Nanobody substitutions against an archaeal ACT domain-containing protein

The target is an ACT domain-containing protein from Archaea: MGMVESYRATIEWVGPAKLGTILLSAASRPGCSANLIETGGEVRLIVTIEDESIQSLRDTVDDLMVALADIEENDQ

The starting nanobody, numbered sequentially along its chain, is: QLQLQESGPGLVKPSETLSLTCTVSGGSINLSFYYWGWIRQPPGKGLEWIGHISSAFGTEYNPSLENRVTISVDTSKNQFSLKLSSVTAADTAVYYCARGRTRNSFGDHRGQGTLVTVSS

Folding the sequences together gives this model.
Amino acid sequence: MGMVESYRATIEWVGPAKLGTILLSAASRPGCSANLIETGGEVRLIVTIEDESIQSLRDTVDDLMVALADIEENDQ
Amino acid sequence: QLQLQESGPGLVKPSETLSLTCTVSGGSINLSFYYWGWIRQPPGKGLEWIGHISSAFGTEYNPSLENRVTISVDTSKNQFSLKLSSVTAADTAVYYCARGRTRNSFGDHRGQGTLVTVSS
Repeated sequence: MGMVESYRATIEWVGPAKLGTILLSAASRPGCSANLIETGGEVRLIVTIEDESIQSLRDTVDDLMVALADIEENDQ
Repeated sequence: QLQLQESGPGLVKPSETLSLTCTVSGGSINLSFYYWGWIRQPPGKGLEWIGHISSAFGTEYNPSLENRVTISVDTSKNQFSLKLSSVTAADTAVYYCARGRTRNSFGDHRGQGTLVTVSS
């Protein structure tokens, strides 16, 4: 069985742990792999998005960026 | 309050490079959650997307312009820029810099615009 070609994008963010936990929860959705890593009093959020379709990947990333931006702006 | 302001020469000679800078104030350039880019409006015509940059996709350009466009970011100055090479009269337009929430938006924040005329 051969490997299916896929497309990948990565979103990285660094900031306060409380906000990072909220962002992690929002990024934990189908097609996305999200992780928090502690880095000296802050956290690094790494979201990896993979999809077999470039158009679907772009749509997923757009939806995710909107959701994460909304959370960051509402946190003030 | 986040604000974007275009700057650069308003008159460019044919065959030369159009160069504009967008200065961002009231907030930082966040490439993680936003697209940062350029649009233009030729006289009497609609808005045309030029291109943008994000951490997820890097630079992306309008295919009709991609051979002539460079967008770059200087986070230390909180600025990003547009270079459009080999200009002709067809490149005369009002140029806007913008922050976008999605790749298909003309921005939730946009500068006032700056007219660039290509003329001998």

All structures and effects on binding described here are computed, and none has been measured.

F33K, in the nanobody's CDR1, comes out far behind the starting design in the prediction. F33 rests against target I11, W13, L23, L68, A69 and E72, whereas the lysine variant cannot be placed reliably. This largely hydrophobic patch probably resists burying a charge.

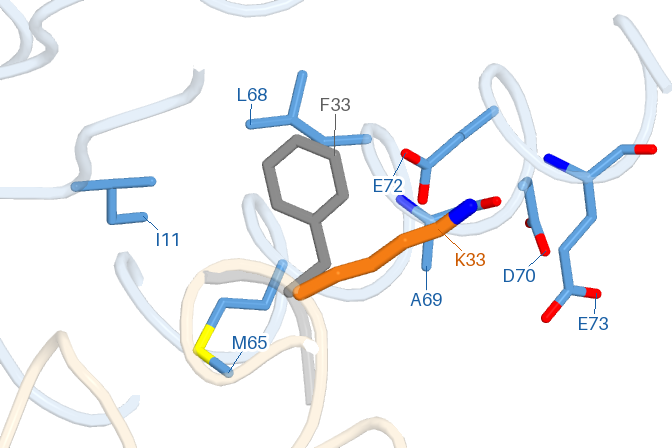
F33K overlaid on the earlier pose near target I11, L68 and A69, with the old side chain gray, the new one orange and target residues blue. Throughout, dashed lines are the polar contacts of just the one model drawn; the text follows the consensus of the predictions, so the two can differ.

G107F, in CDR3, comes out about level with the start and is not kept. Neither glycine nor phenylalanine makes a lasting contact, so the added ring appears to have nothing to bind.

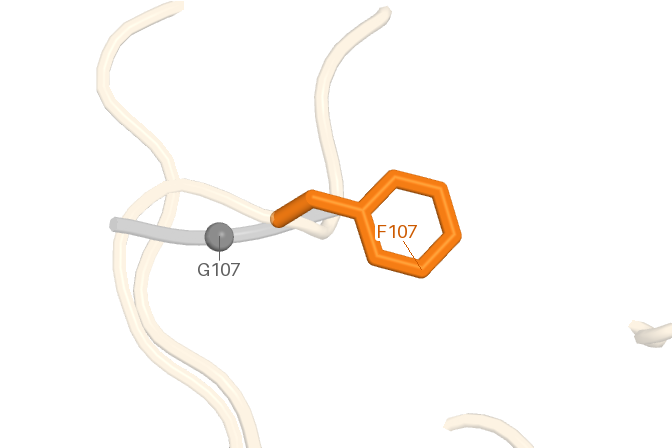
G107F, with no target residue close enough to draw.

With N30S+F33I in CDR1, the design falls behind the start. Serine loses the hydrogen bond from N30 to target E72. Isoleucine still meets target W13, L68 and A69 but gives up I11, L23 and E72. It may fill the patch less fully than a ring, though either substitution could be responsible.

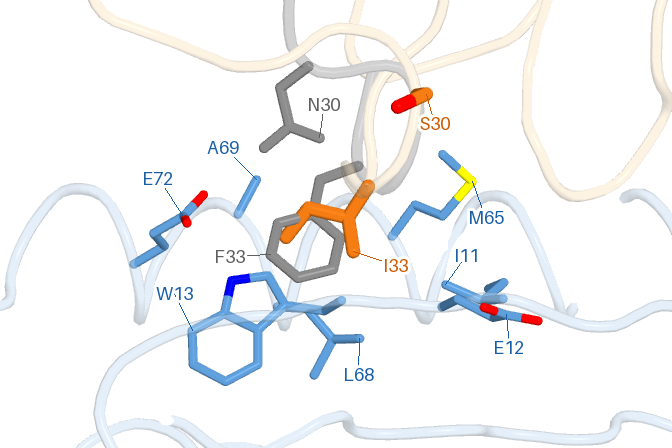
N30S+F33I beside target W13, L68, A69 and E72.

S55Y, in CDR2, comes out ahead in the prediction and becomes the best design so far. Serine grazes target T10, while tyrosine brushes E12, W13 and V14, and binder R101 now leans against target V66. Broader coverage of the target's strand may help, but such light contacts explain little.

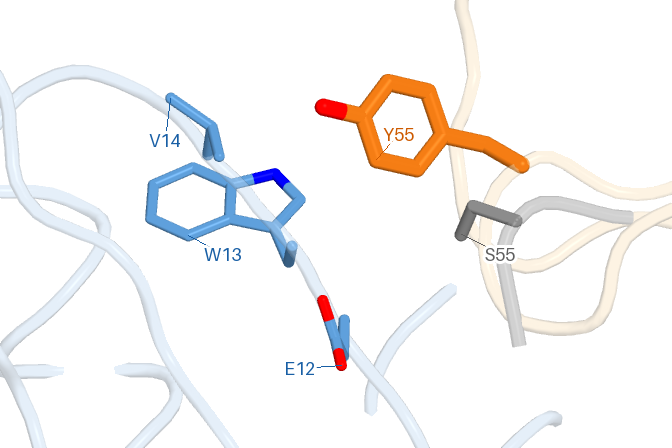
S55Y near target E12, W13 and V14, with the old binder overlaid on the new pose.

F33V+F57A lands far behind the S55Y design. It removes both the CDR1 ring in the hydrophobic patch and a CDR2 ring lying against target I11, V61 and M65, and no dependable pose remains. The smaller side chains probably bury too little nonpolar surface.

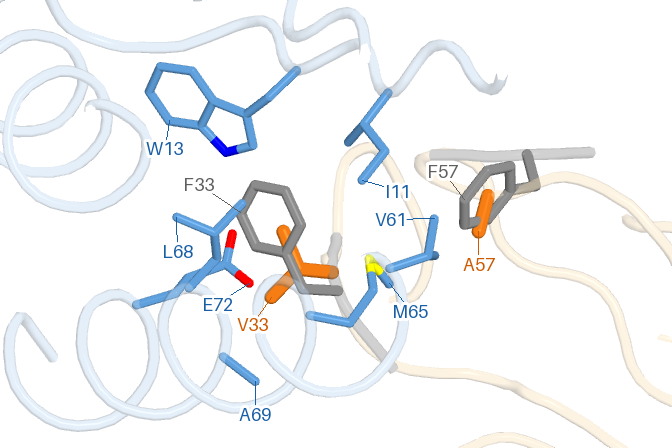
F33V+F57A with target I11, W13, V61 and M65.

Y35V, in CDR1, also comes out behind the S55Y design. Tyrosine lies against M65 on the target's helix, which valine hardly reaches. Being hydrophobic seems insufficient here without the length to span the gap.

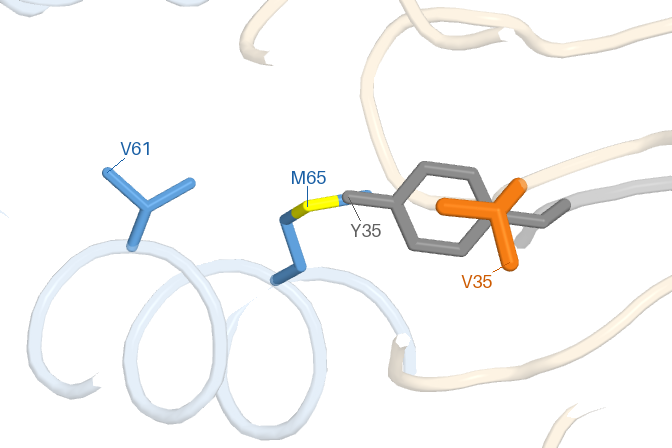
Y35V beside target V61 and M65.

The CDR3 pair T102R+D108S comes out ahead, and both substitutions join S55Y in the best design so far. Threonine rests on target D62, whereas arginine forms a salt bridge with D63 and lies along V66. Binder R101 also gains a salt bridge to target E73. Position 108 has no stable contact either way. Both substitutions make the binder more positive, which may suit this acidic helix.

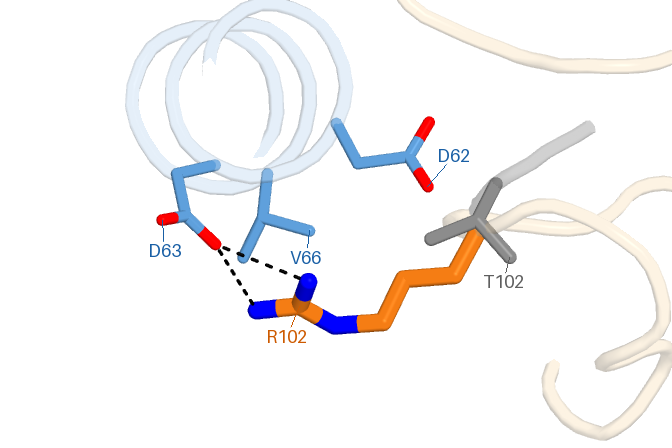
T102R beside target D62, D63 and V66.

Y55P+A56I, in CDR2, comes out far behind that design. Isoleucine firms up alanine's faint contacts, settling against target A9, I11, V61 and M65. However, Y55 by now covers target T10, I11 and E12 and hydrogen-bonds to E12, and proline loses all of this. Binder N30 and S32 also lose their hydrogen bonds. Proline may distort the loop, although its effect is not isolated.

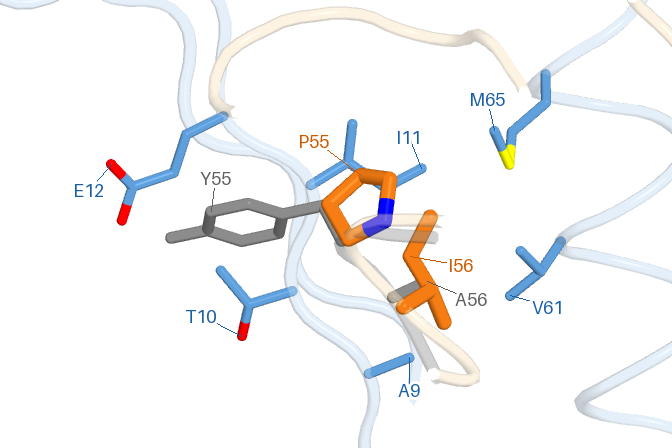
Y55P+A56I near target T10, I11, E12 and M65.

The prediction puts Y55S+F57E+F106L+G107L behind the best design so far. Serine loses the hydrogen bond to target E12. Where F57 sits against target R58 and V61, glutamate only skims a mostly nonpolar surface, probably a poor setting for a carboxylate. CDR3 positions 106 and 107 make no lasting contact before or after.

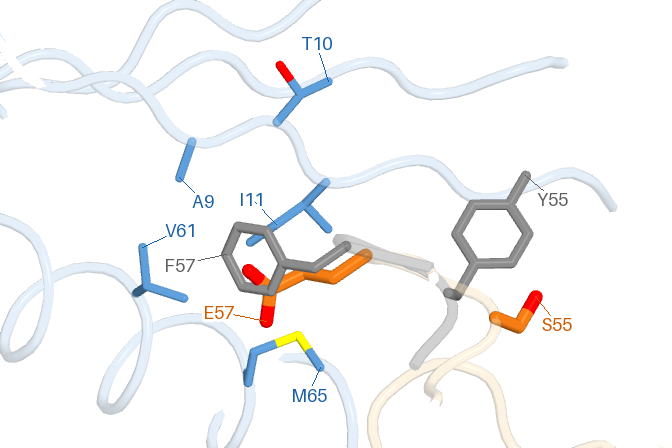
Y55S+F57E near target I11, V61 and M65, with the old binder overlaid on the new pose.

Y34T+Y55N+A56I+R102G comes out ahead in the prediction and is carried forward whole. Isoleucine fits against target I11 and M65, where alanine offered little. The other substitutions surrender polar contacts: the hydrogen bonds from Y34 to target E73 and from Y55 to target E12, and the salt bridge from R102 to target D63. The pose shifts, bringing binder L2 against target E73 and binder L31 against target E72, while binder S28 gains a backbone hydrogen bond to target Q76. The new fit apparently outweighs the lost bonds, but no single substitution can take the credit.

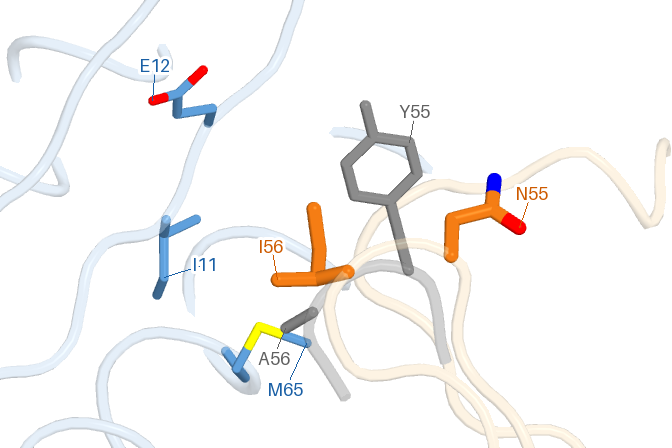
Y55N+A56I near target I11, E12 and M65, with the old binder overlaid on the new pose.

T34Y+I56A+G102R+F106L falls far behind this new design. Tyrosine and arginine recover their bonds to target E73 and D63, alanine keeps target I11 but loses M65, and position 106 stays out of contact. The pose moves again, undoing the contacts just gained by binder L2, S28 and L31. The restored polar bonds seem not to compensate.

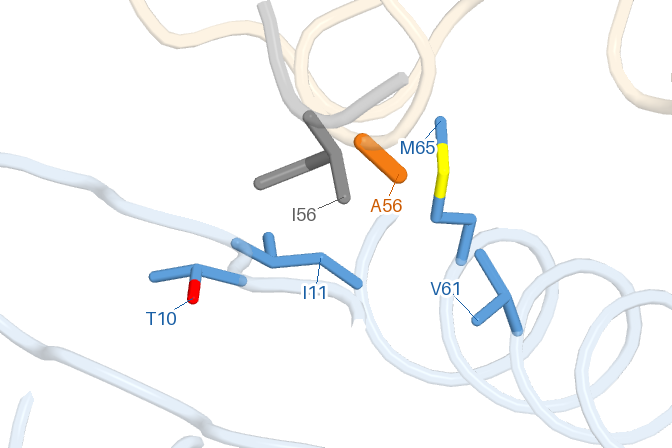
I56A near target I11, V61 and M65, with the old binder overlaid on the new pose.

T34Y+N55S+I56A+G102R likewise comes out far behind. The bonds to target E73 and D63 return, but S55 and A56 only graze the strand around target I11, and the same binder L2, S28 and L31 contacts vanish as the pose shifts. Since F106 is untouched here, the shared reversions at 34, 56 and 102 are the likely cause in both variants.

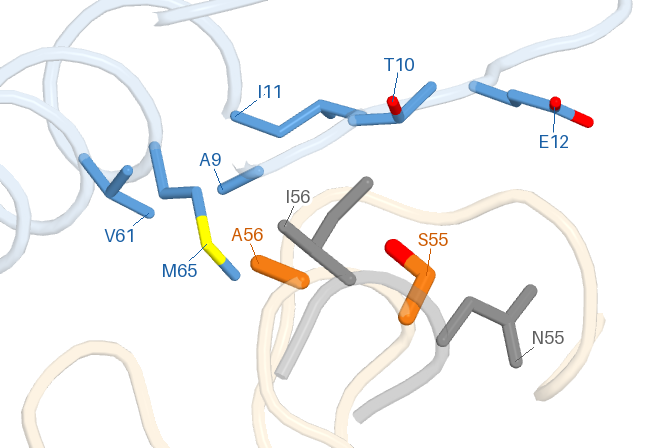
N55S+I56A near target T10, I11 and E12, with the old binder overlaid on the new pose.

With S28D+L31N+I56A+G102A, the variant ends up far behind the best design so far. In CDR1, D28 loses the backbone hydrogen bond to target Q76, and position 31 leaves target E72, E73 and Q76 for W13 and the backbone of V14. A56 loses target M65, and A102 makes no stable contact. The pose shifts, which again suggests that holding the end of the helix matters.

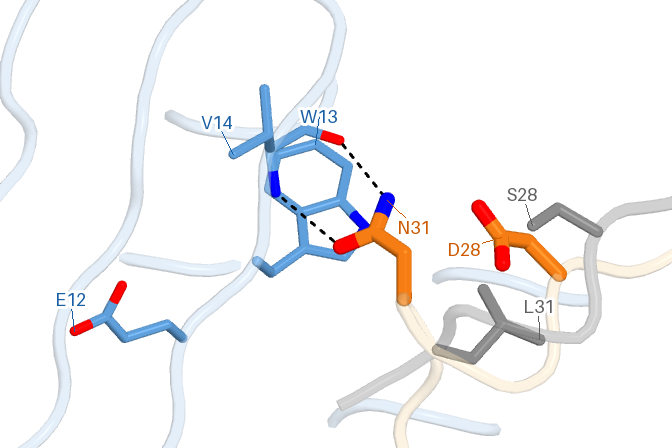
S28D+L31N near target E12, W13 and V14, with the old binder overlaid on the new pose.

S32R+F33Y+F57L+R103K comes out far behind in the prediction. Beforehand, binder S32 and R103 make backbone hydrogen bonds to target E72 and D62 respectively, and both phenylalanines cover nonpolar surface. Afterward there is no trustworthy pose to interpret. Burying a hydroxyl at 33 or crowding position 32 could be costly, but neither is tested alone.

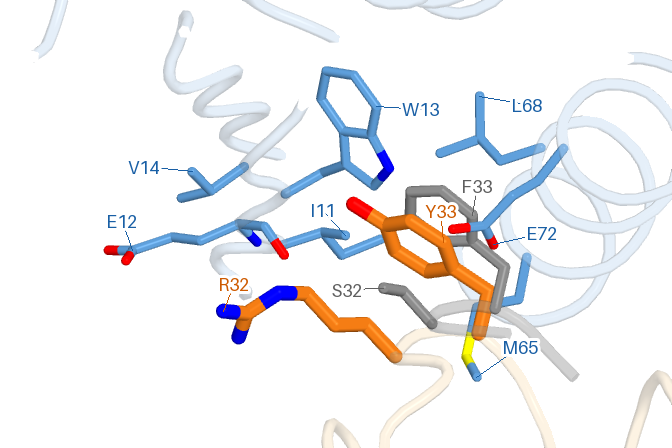
S32R+F33Y with target E12, W13, L68 and E72.

F57W+R103K comes out about even with the best design so far and is not adopted. Tryptophan keeps target M65 and trades V61 for I11, while lysine preserves the backbone hydrogen bond to target D62, which binder N104 now engages too. This tolerance suggests that R103K is not the main problem in the preceding variant.

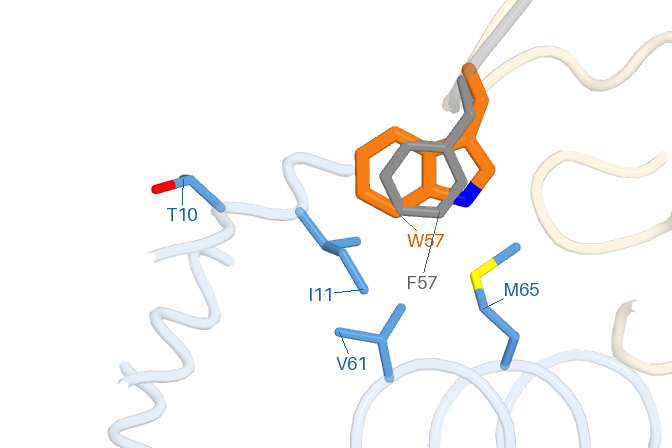
F57W beside target I11, V61 and M65.

I56W puts the design behind in the prediction. Tryptophan retains isoleucine's contacts with target I11 and M65 and adds E12, so lost contacts do not explain the result. The bulky ring may simply fit less comfortably between strand and helix.

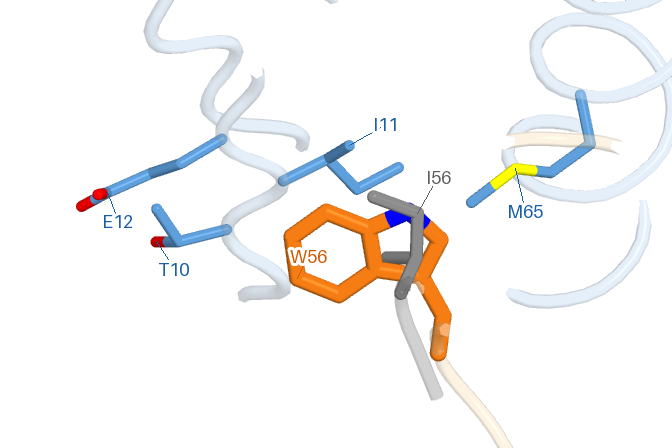
I56W beside target I11, E12 and M65.

G102N comes out behind the best design so far. Asparagine presses against target D62 and V66, which glycine only brushes, but binder L2 loses target E73 and binder R101 loses target A69. In this pose, a side chain at 102 may gain local contact at the expense of the fit elsewhere.

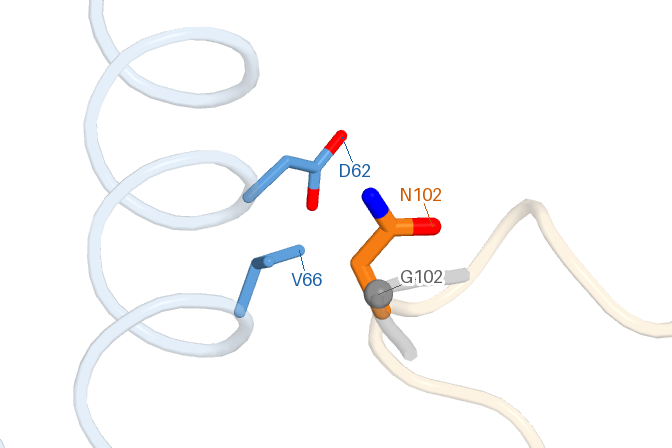
G102N beside target D62 and V66.

The best design overall carries Y34T+S55N+A56I+T102G+D108S relative to the start. It comes out far ahead of the start in the prediction, with a confidently modelled interface.

Its sequence is: QLQLQESGPGLVKPSETLSLTCTVSGGSINLSFTYWGWIRQPPGKGLEWIGHISNIFGTEYNPSLENRVTISVDTSKNQFSLKLSSVTAADTAVYYCARGRGRNSFGSHRGQGTLVTVSS

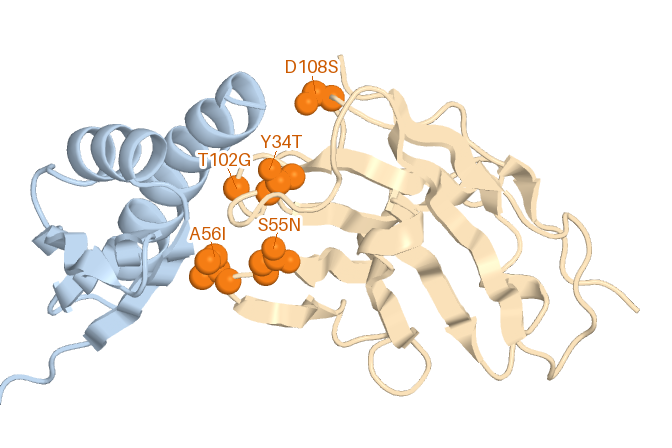
The final complex, with the target pale blue, the binder pale orange and side chains that differ from the start as orange spheres.

The predictions favor a binder that covers the nonpolar surface between the target's strand and helix. On the binder, that means phenylalanine at 33 against target W13, L23, L68 and A69, with tyrosine at 35, isoleucine at 56 and an aromatic ring at 57 gathered around target M65. At the edges, binder R99 and R101 supply positive charge for target D70 and E73, while leucines at 2 and 31 and CDR1 backbone hydrogen bonds hold the region from target E72 to Q76. Binder 103 bonds to target D62 through the backbone and appears to accept arginine or lysine.

The favored pose comes with binder T34, N55, I56 and G102 together, so these are best kept as a set. The predictions disfavor lysine at 33, valine at 35, tryptophan at 56 and asparagine at 102, along with combinations that remove the rings at 33 or 57, put proline at 55, or regain individual polar bonds at the cost of the overall fit.